User: The target is the bacterial molybdopterin synthase sulfur carrier subunit: MRVTVHLPGLLRADADGAAHVPVEVDDDARLRGVLDALTRRYPGLDRRIRDDRGVLRRYVNVFVGEDECRGIGGLDAPVPDGADVRLLPSVAGG

The starting nanobody, numbered sequentially along its chain, is: QVQLQESGGGLVQAGGSLRLSCTYSGQTSSIAGIGWFRQAPGKERETVATIYLEFGPTQYADAVKGRFTISRDNAKDTVYLEMNSLKPEDTAVYYCASVSEGPGGYVEDNWGQGTQVTVSS

All structures and outcomes here are computed predictions of the interface, not measurements.

What does Y to N at position 52 of the binder do?

Advisor: The predicted effect is negative. Y52, in CDR2, lies against the target's F63, L88, P89 and V91, and hydrogen bonds to N61 and the P89 backbone. The variant has no reliable pose, probably because asparagine is too small and polar to replace the ring.

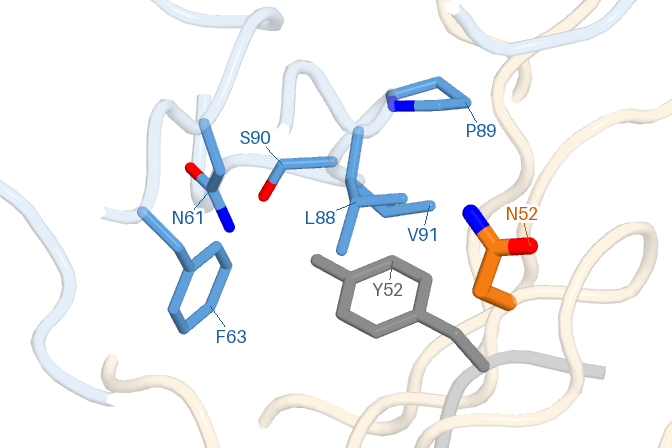
Y to N at position 52 near the target's N61, F63 and P89, with the old side chain gray, the new one orange and target residues blue. These views use one predicted model apiece and draw its polar contacts as dashes; some don't hold up in repeat predictions, and the text doesn't count them.

User: What about Y to L at position 52 with G to K at position 56?

Advisor: The pair is predicted to destabilize the complex, and its placement is uncertain. Leucine is hydrophobic but lacks tyrosine's hydroxyl. Lysine puts a positive charge where G56 grazes the target's R86 and L88. Either could be responsible.

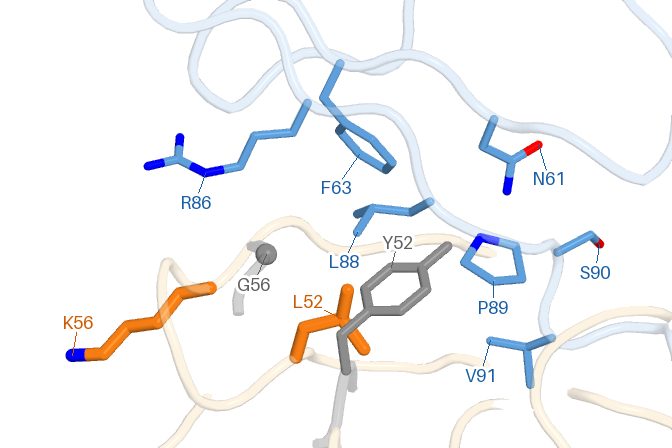
Y to L at position 52 and G to K at position 56, near the target's F63, R86 and L88.

User: And A to N at position 32 with P to H at position 57?

Advisor: Their predicted effect is negative. A32 in CDR1 rests on the target's P89, and P57 in CDR2 on its F63 and E66. More polar side chains may suit these contacts poorly, though no dependable pose emerges to show it.

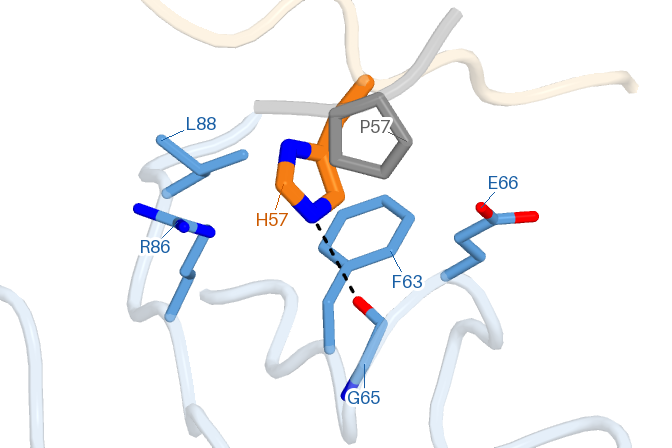
P to H at position 57, near the target's F63 and E66.

User: How does I to W at position 34 fare?

Advisor: It is predicted to destabilize the complex. I34 only brushes the target's V91, and the variant finds no convincing placement. This position usually faces a nanobody's core, so tryptophan may distort CDR1.

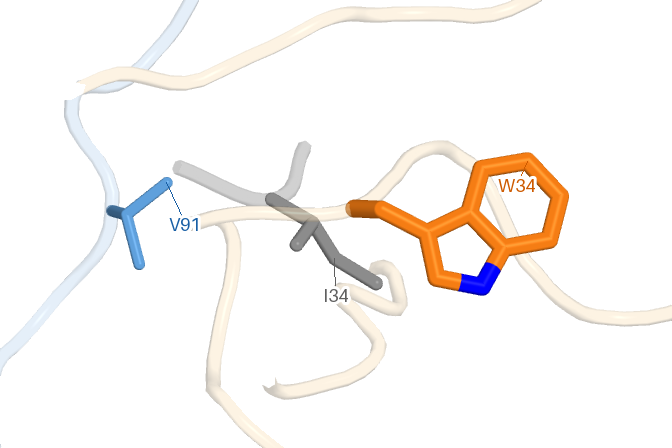
I to W at position 34, near the target's V91.

User: What about I to V at position 34 with F to E at position 55?

Advisor: The predicted effect is positive, and this variant becomes the template. V34 keeps the faint contact with the target's V91. In CDR2, F55 lies against the target's H6, R86 and L88, whereas E55 touches and hydrogen bonds to H6 and forms a salt bridge with R86. That charge pairing may explain the gain, though neither substitution is tested alone.

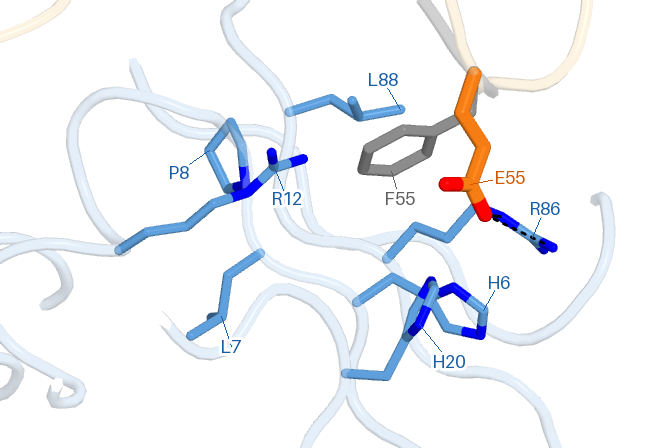
F to E at position 55, near the target's H6, R86 and L88.

User: Next, V to I at position 34 with Q to E at position 59?

Advisor: This is predicted to destabilize the complex greatly, leaving no trustworthy pose. Q59 in CDR2 touches the target's F63 and hydrogen bonds to its E66 backbone. Glutamate cannot donate that bond and may be repelled by the target's E66 and E68. It is the likelier cause, since the starting design accommodates I34.

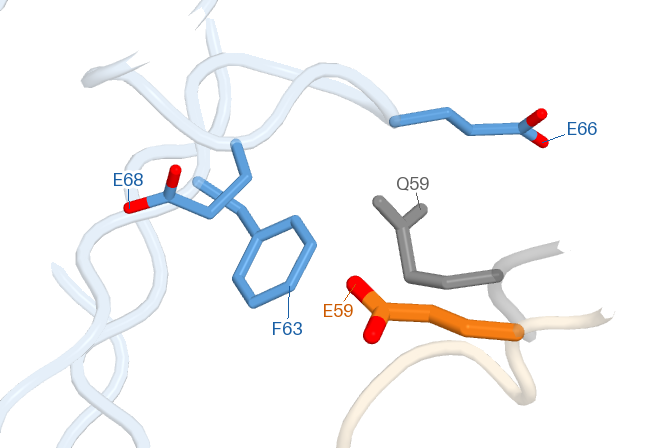
Q to E at position 59, near the target's F63, E66 and E68.

User: What happens with G to F at position 33 and Y to W at position 52?

Advisor: The predicted effect is strongly negative, and the binding mode is unresolved. G33 in CDR1 just reaches the target's V91, which Y52 also contacts. Two larger rings may overcrowd this spot, and tryptophan lacks the hydroxyl.

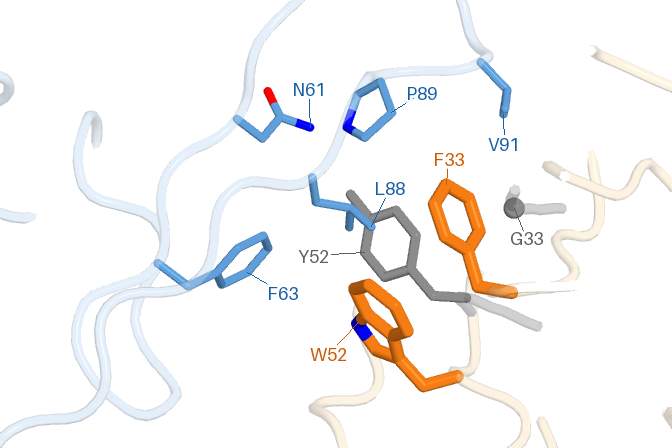
G to F at position 33 and Y to W at position 52, near the target's F63, P89 and V91.

User: And G to L at position 33 with G to E at position 105?

Advisor: Together they are predicted to destabilize the complex severely. G33 skims the target's V91, and G105 in CDR3 its L10 and R48. Glutamate could in principle pair with R48, but no credible pose appears. Either glycine may provide necessary room or flexibility.

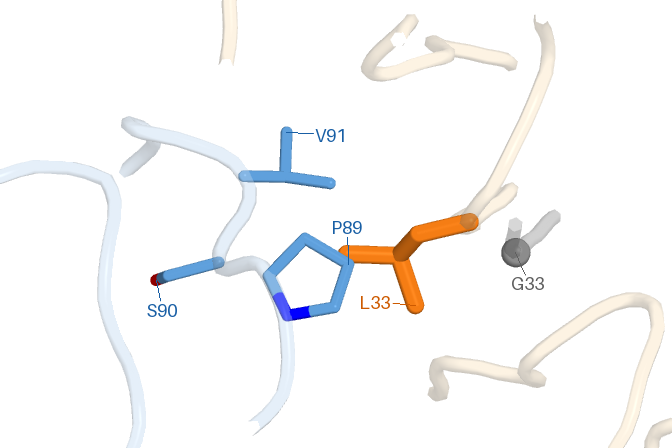
G to L at position 33, near the target's P89, S90 and V91.

User: What about G to F at position 105 with Y to T at position 106?

Advisor: Here the predicted effect is negative. F105 reaches the target's R47 and R48, while position 106 has no persistent contact either way. The binder's V99 gains a backbone hydrogen bond with the target's V91 and contact with A92. However, the binder's F37, Y52 and P57 lose the target's V91, P89 and E66, respectively. The new contacts seem to come at the expense of the central fit.

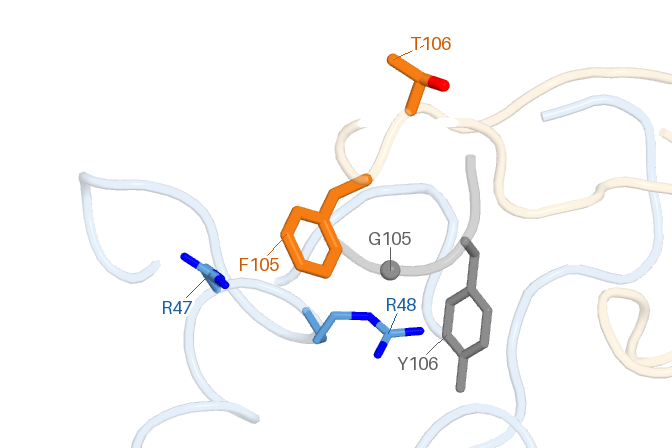
G to F at position 105 and Y to T at position 106, with the old binder overlaid on the new pose near the target's R47 and R48.

User: How about P to Y at position 57 with Q to Y at position 59?

Advisor: The variant is predicted to destabilize the complex and cannot be placed reliably. Both original residues touch the target's F63, so two tyrosines may crowd it and disrupt the hydrogen bond from Q59 to the target's E66 backbone.

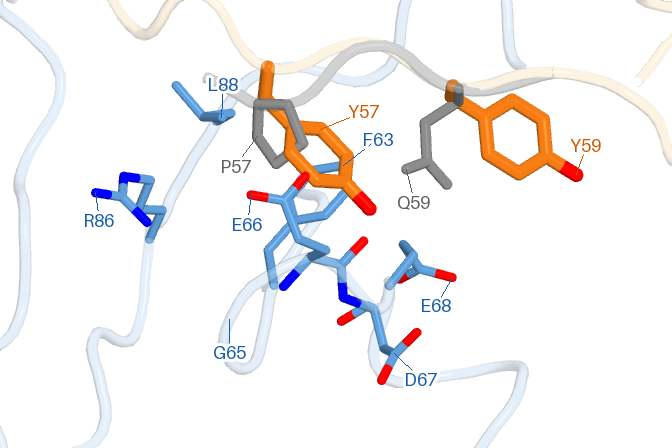
P to Y at position 57 and Q to Y at position 59, overlaid on the template's pose near the target's F63, E66 and E68.

User: And P to D at position 57 with G to S at position 105?

Advisor: The predicted effect is large and negative, with no well-defined pose. Aspartate would put a negative charge beside the target's hydrophobic F63 and acidic E66, a plausible mismatch. Serine may also restrict CDR3 near the target's R48.

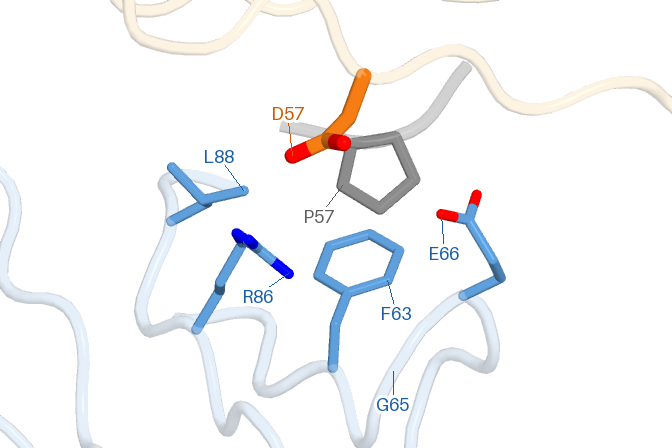
P to D at position 57, overlaid on the template's pose near the target's F63 and E66.

User: What does G to V at position 56 do alone?

Advisor: It is predicted to destabilize the complex sharply, leaving the pose in doubt. G56 has only glancing contact with the target's R86 and L88, so I infer that the CDR2 turn needs glycine's small size or backbone freedom.

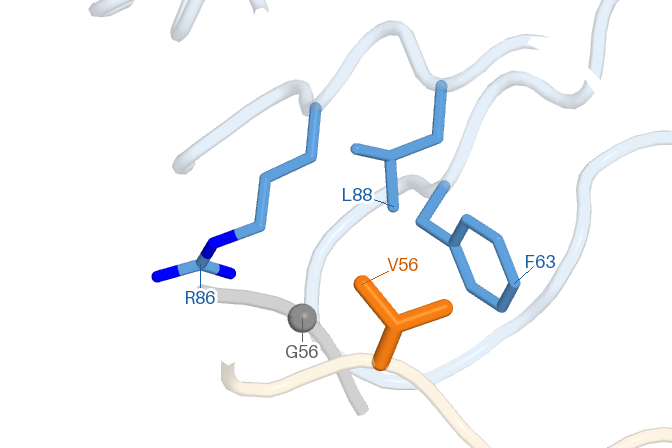
G to V at position 56, near the target's F63, R86 and L88.

User: And G to F at position 56 with A to L at position 97?

Advisor: A strongly negative effect is predicted, without a settled pose. Phenylalanine removes the same glycine, while leucine adds bulk where A97 in CDR3 lightly meets the target's V91 and A92. Both sites may lack room.

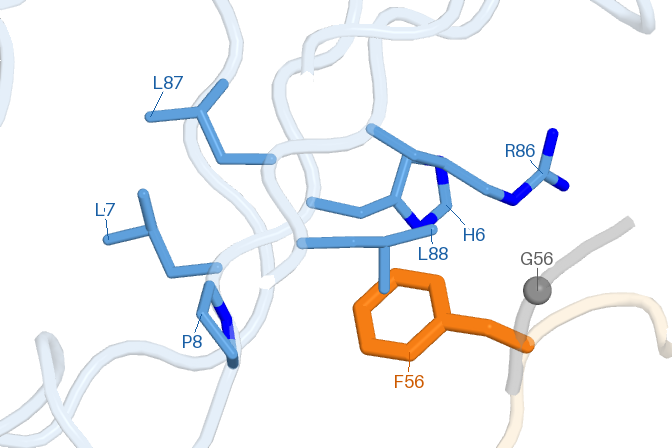
G to F at position 56, near the target's H6, R86 and L88.

User: What about Q to P at position 59?

Advisor: Its predicted effect is negative. Proline keeps contact with the target's F63 but loses the hydrogen bond to the E66 backbone. The binder's Y52 and P57 also let go of the target's V91 and E66, respectively, although its Y106 gains the target's L10. This suggests that position 59 benefits from a hydrogen bond donor.

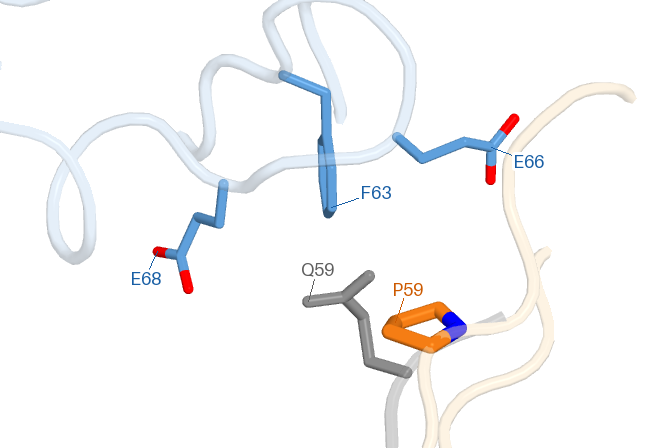
Q to P at position 59, near the target's F63, E66 and E68.

User: How do G to K at position 33 and Y to I at position 52 fare?

Advisor: They are predicted to destabilize the complex heavily, and no reliable arrangement results. Lysine brings bulk and charge beside the target's V91. Isoleucine gives up the ring and hydroxyl that suit the surface around the target's N61 and P89. Their shares cannot be separated.

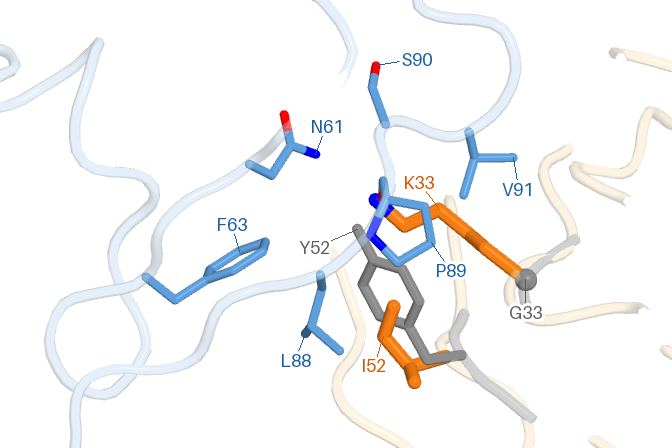
G to K at position 33 and Y to I at position 52, overlaid on the template's pose near the target's N61, P89 and V91.

User: And G to E at position 35 with Y to W at position 106?

Advisor: The predicted effect is very negative, with the binder's placement unclear. G35 in CDR1 sits at the edge of the target's V91, where glutamate might bury a charge. Y106 has no lasting target contact, but tryptophan could still reshape CDR3.

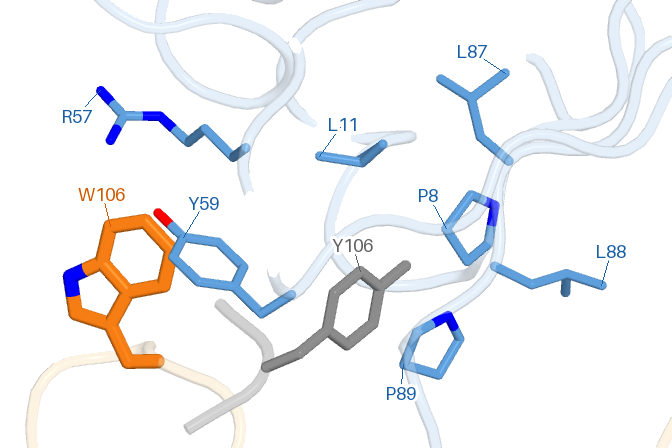
Y to W at position 106, overlaid on the template's pose near the target's P8, Y59 and P89.

User: What does P to L at position 57 do?

Advisor: It is predicted to stabilize the complex greatly, and the variant becomes the template. Like proline, leucine lies against the target's F63 and E66. The binder's E55 gains contact with the target's L88, and its Q59 with E68. Meanwhile, A32 loses the target's P89, Y52 loses V91, and E55 loses its salt bridge with R86. A flexible aliphatic side chain may fit F63 better and let CDR2 settle, which would also fit the poorer results of pairs containing histidine, tyrosine or aspartate here.

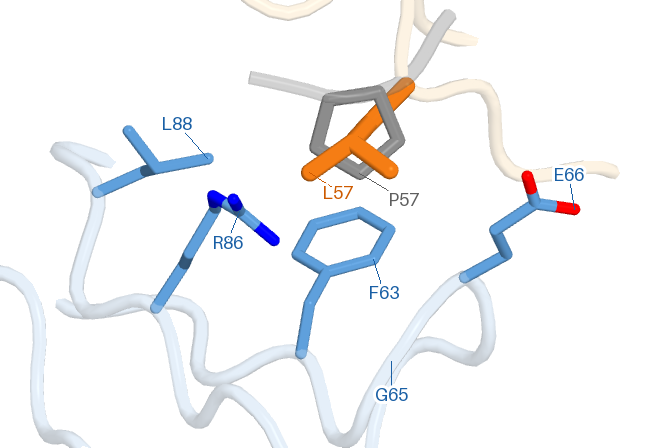
P to L at position 57, near the target's F63 and E66.

User: What about G to L at position 102 with Y to T at position 106?

Advisor: The predicted effect is positive, so both are carried forward. Neither CDR3 position contacts the target consistently, before or after, but the backbone of the binder's G105 gains a hydrogen bond to the target's R48. The benefit may come indirectly, through loop shape. T106 also appears in the poorer variant with F105, so it cannot take the credit alone.

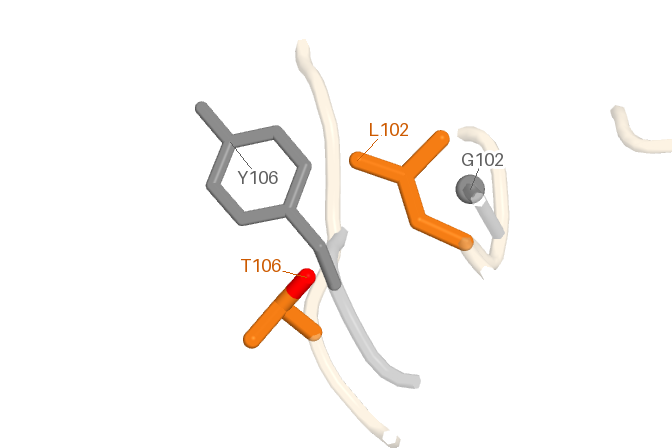
G to L at position 102 and Y to T at position 106, with no target residue close enough to draw.

User: Which design is best overall, and what does this target want?

Advisor: The best is this last template: QVQLQESGGGLVQAGGSLRLSCTYSGQTSSIAGVGWFRQAPGKERETVATIYLEEGLTQYADAVKGRFTISRDNAKDTVYLEMNSLKPEDTAVYYCASVSELPGGTVEDNWGQGTQVTVSS

It carries V34, E55, L57, L102 and T106. It is predicted to form a far more stable complex than the starting design, with a confidently modelled interface.

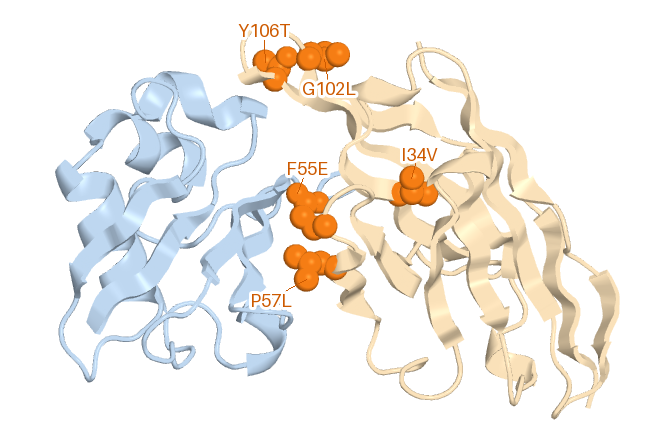
The final complex, with the target pale blue, the binder pale orange and side chains that differ from the start as orange spheres.

The predictions favor tyrosine at binder position 52, covering the target's F63, L88 and P89 and hydrogen bonding to N61 and the P89 backbone. Beside it, they favor leucine at 57, against the target's F63 and E66, and a neutral hydrogen bond donor at 59, where glutamine ends up bonded to the target's N61. E55 finishes against the target's L88, so its salt bridge appears dispensable.

The target's stretch from P89 to A92 is held mostly by nonpolar contacts from the binder's A32, F37, T50, V99 and W111, with D109 hydrogen bonding to the A92 backbone. The binder's E101 and V107 cover the target's L10. Of these, only A32 is ever varied.

The predictions also favor keeping glycine at binder position 56 and, on the evidence of paired substitutions, at 33, 35 and 105. They argue against replacing Y52, placing tryptophan at 34 or proline at 59, and probably against acidic side chains facing the target's E66 and E68.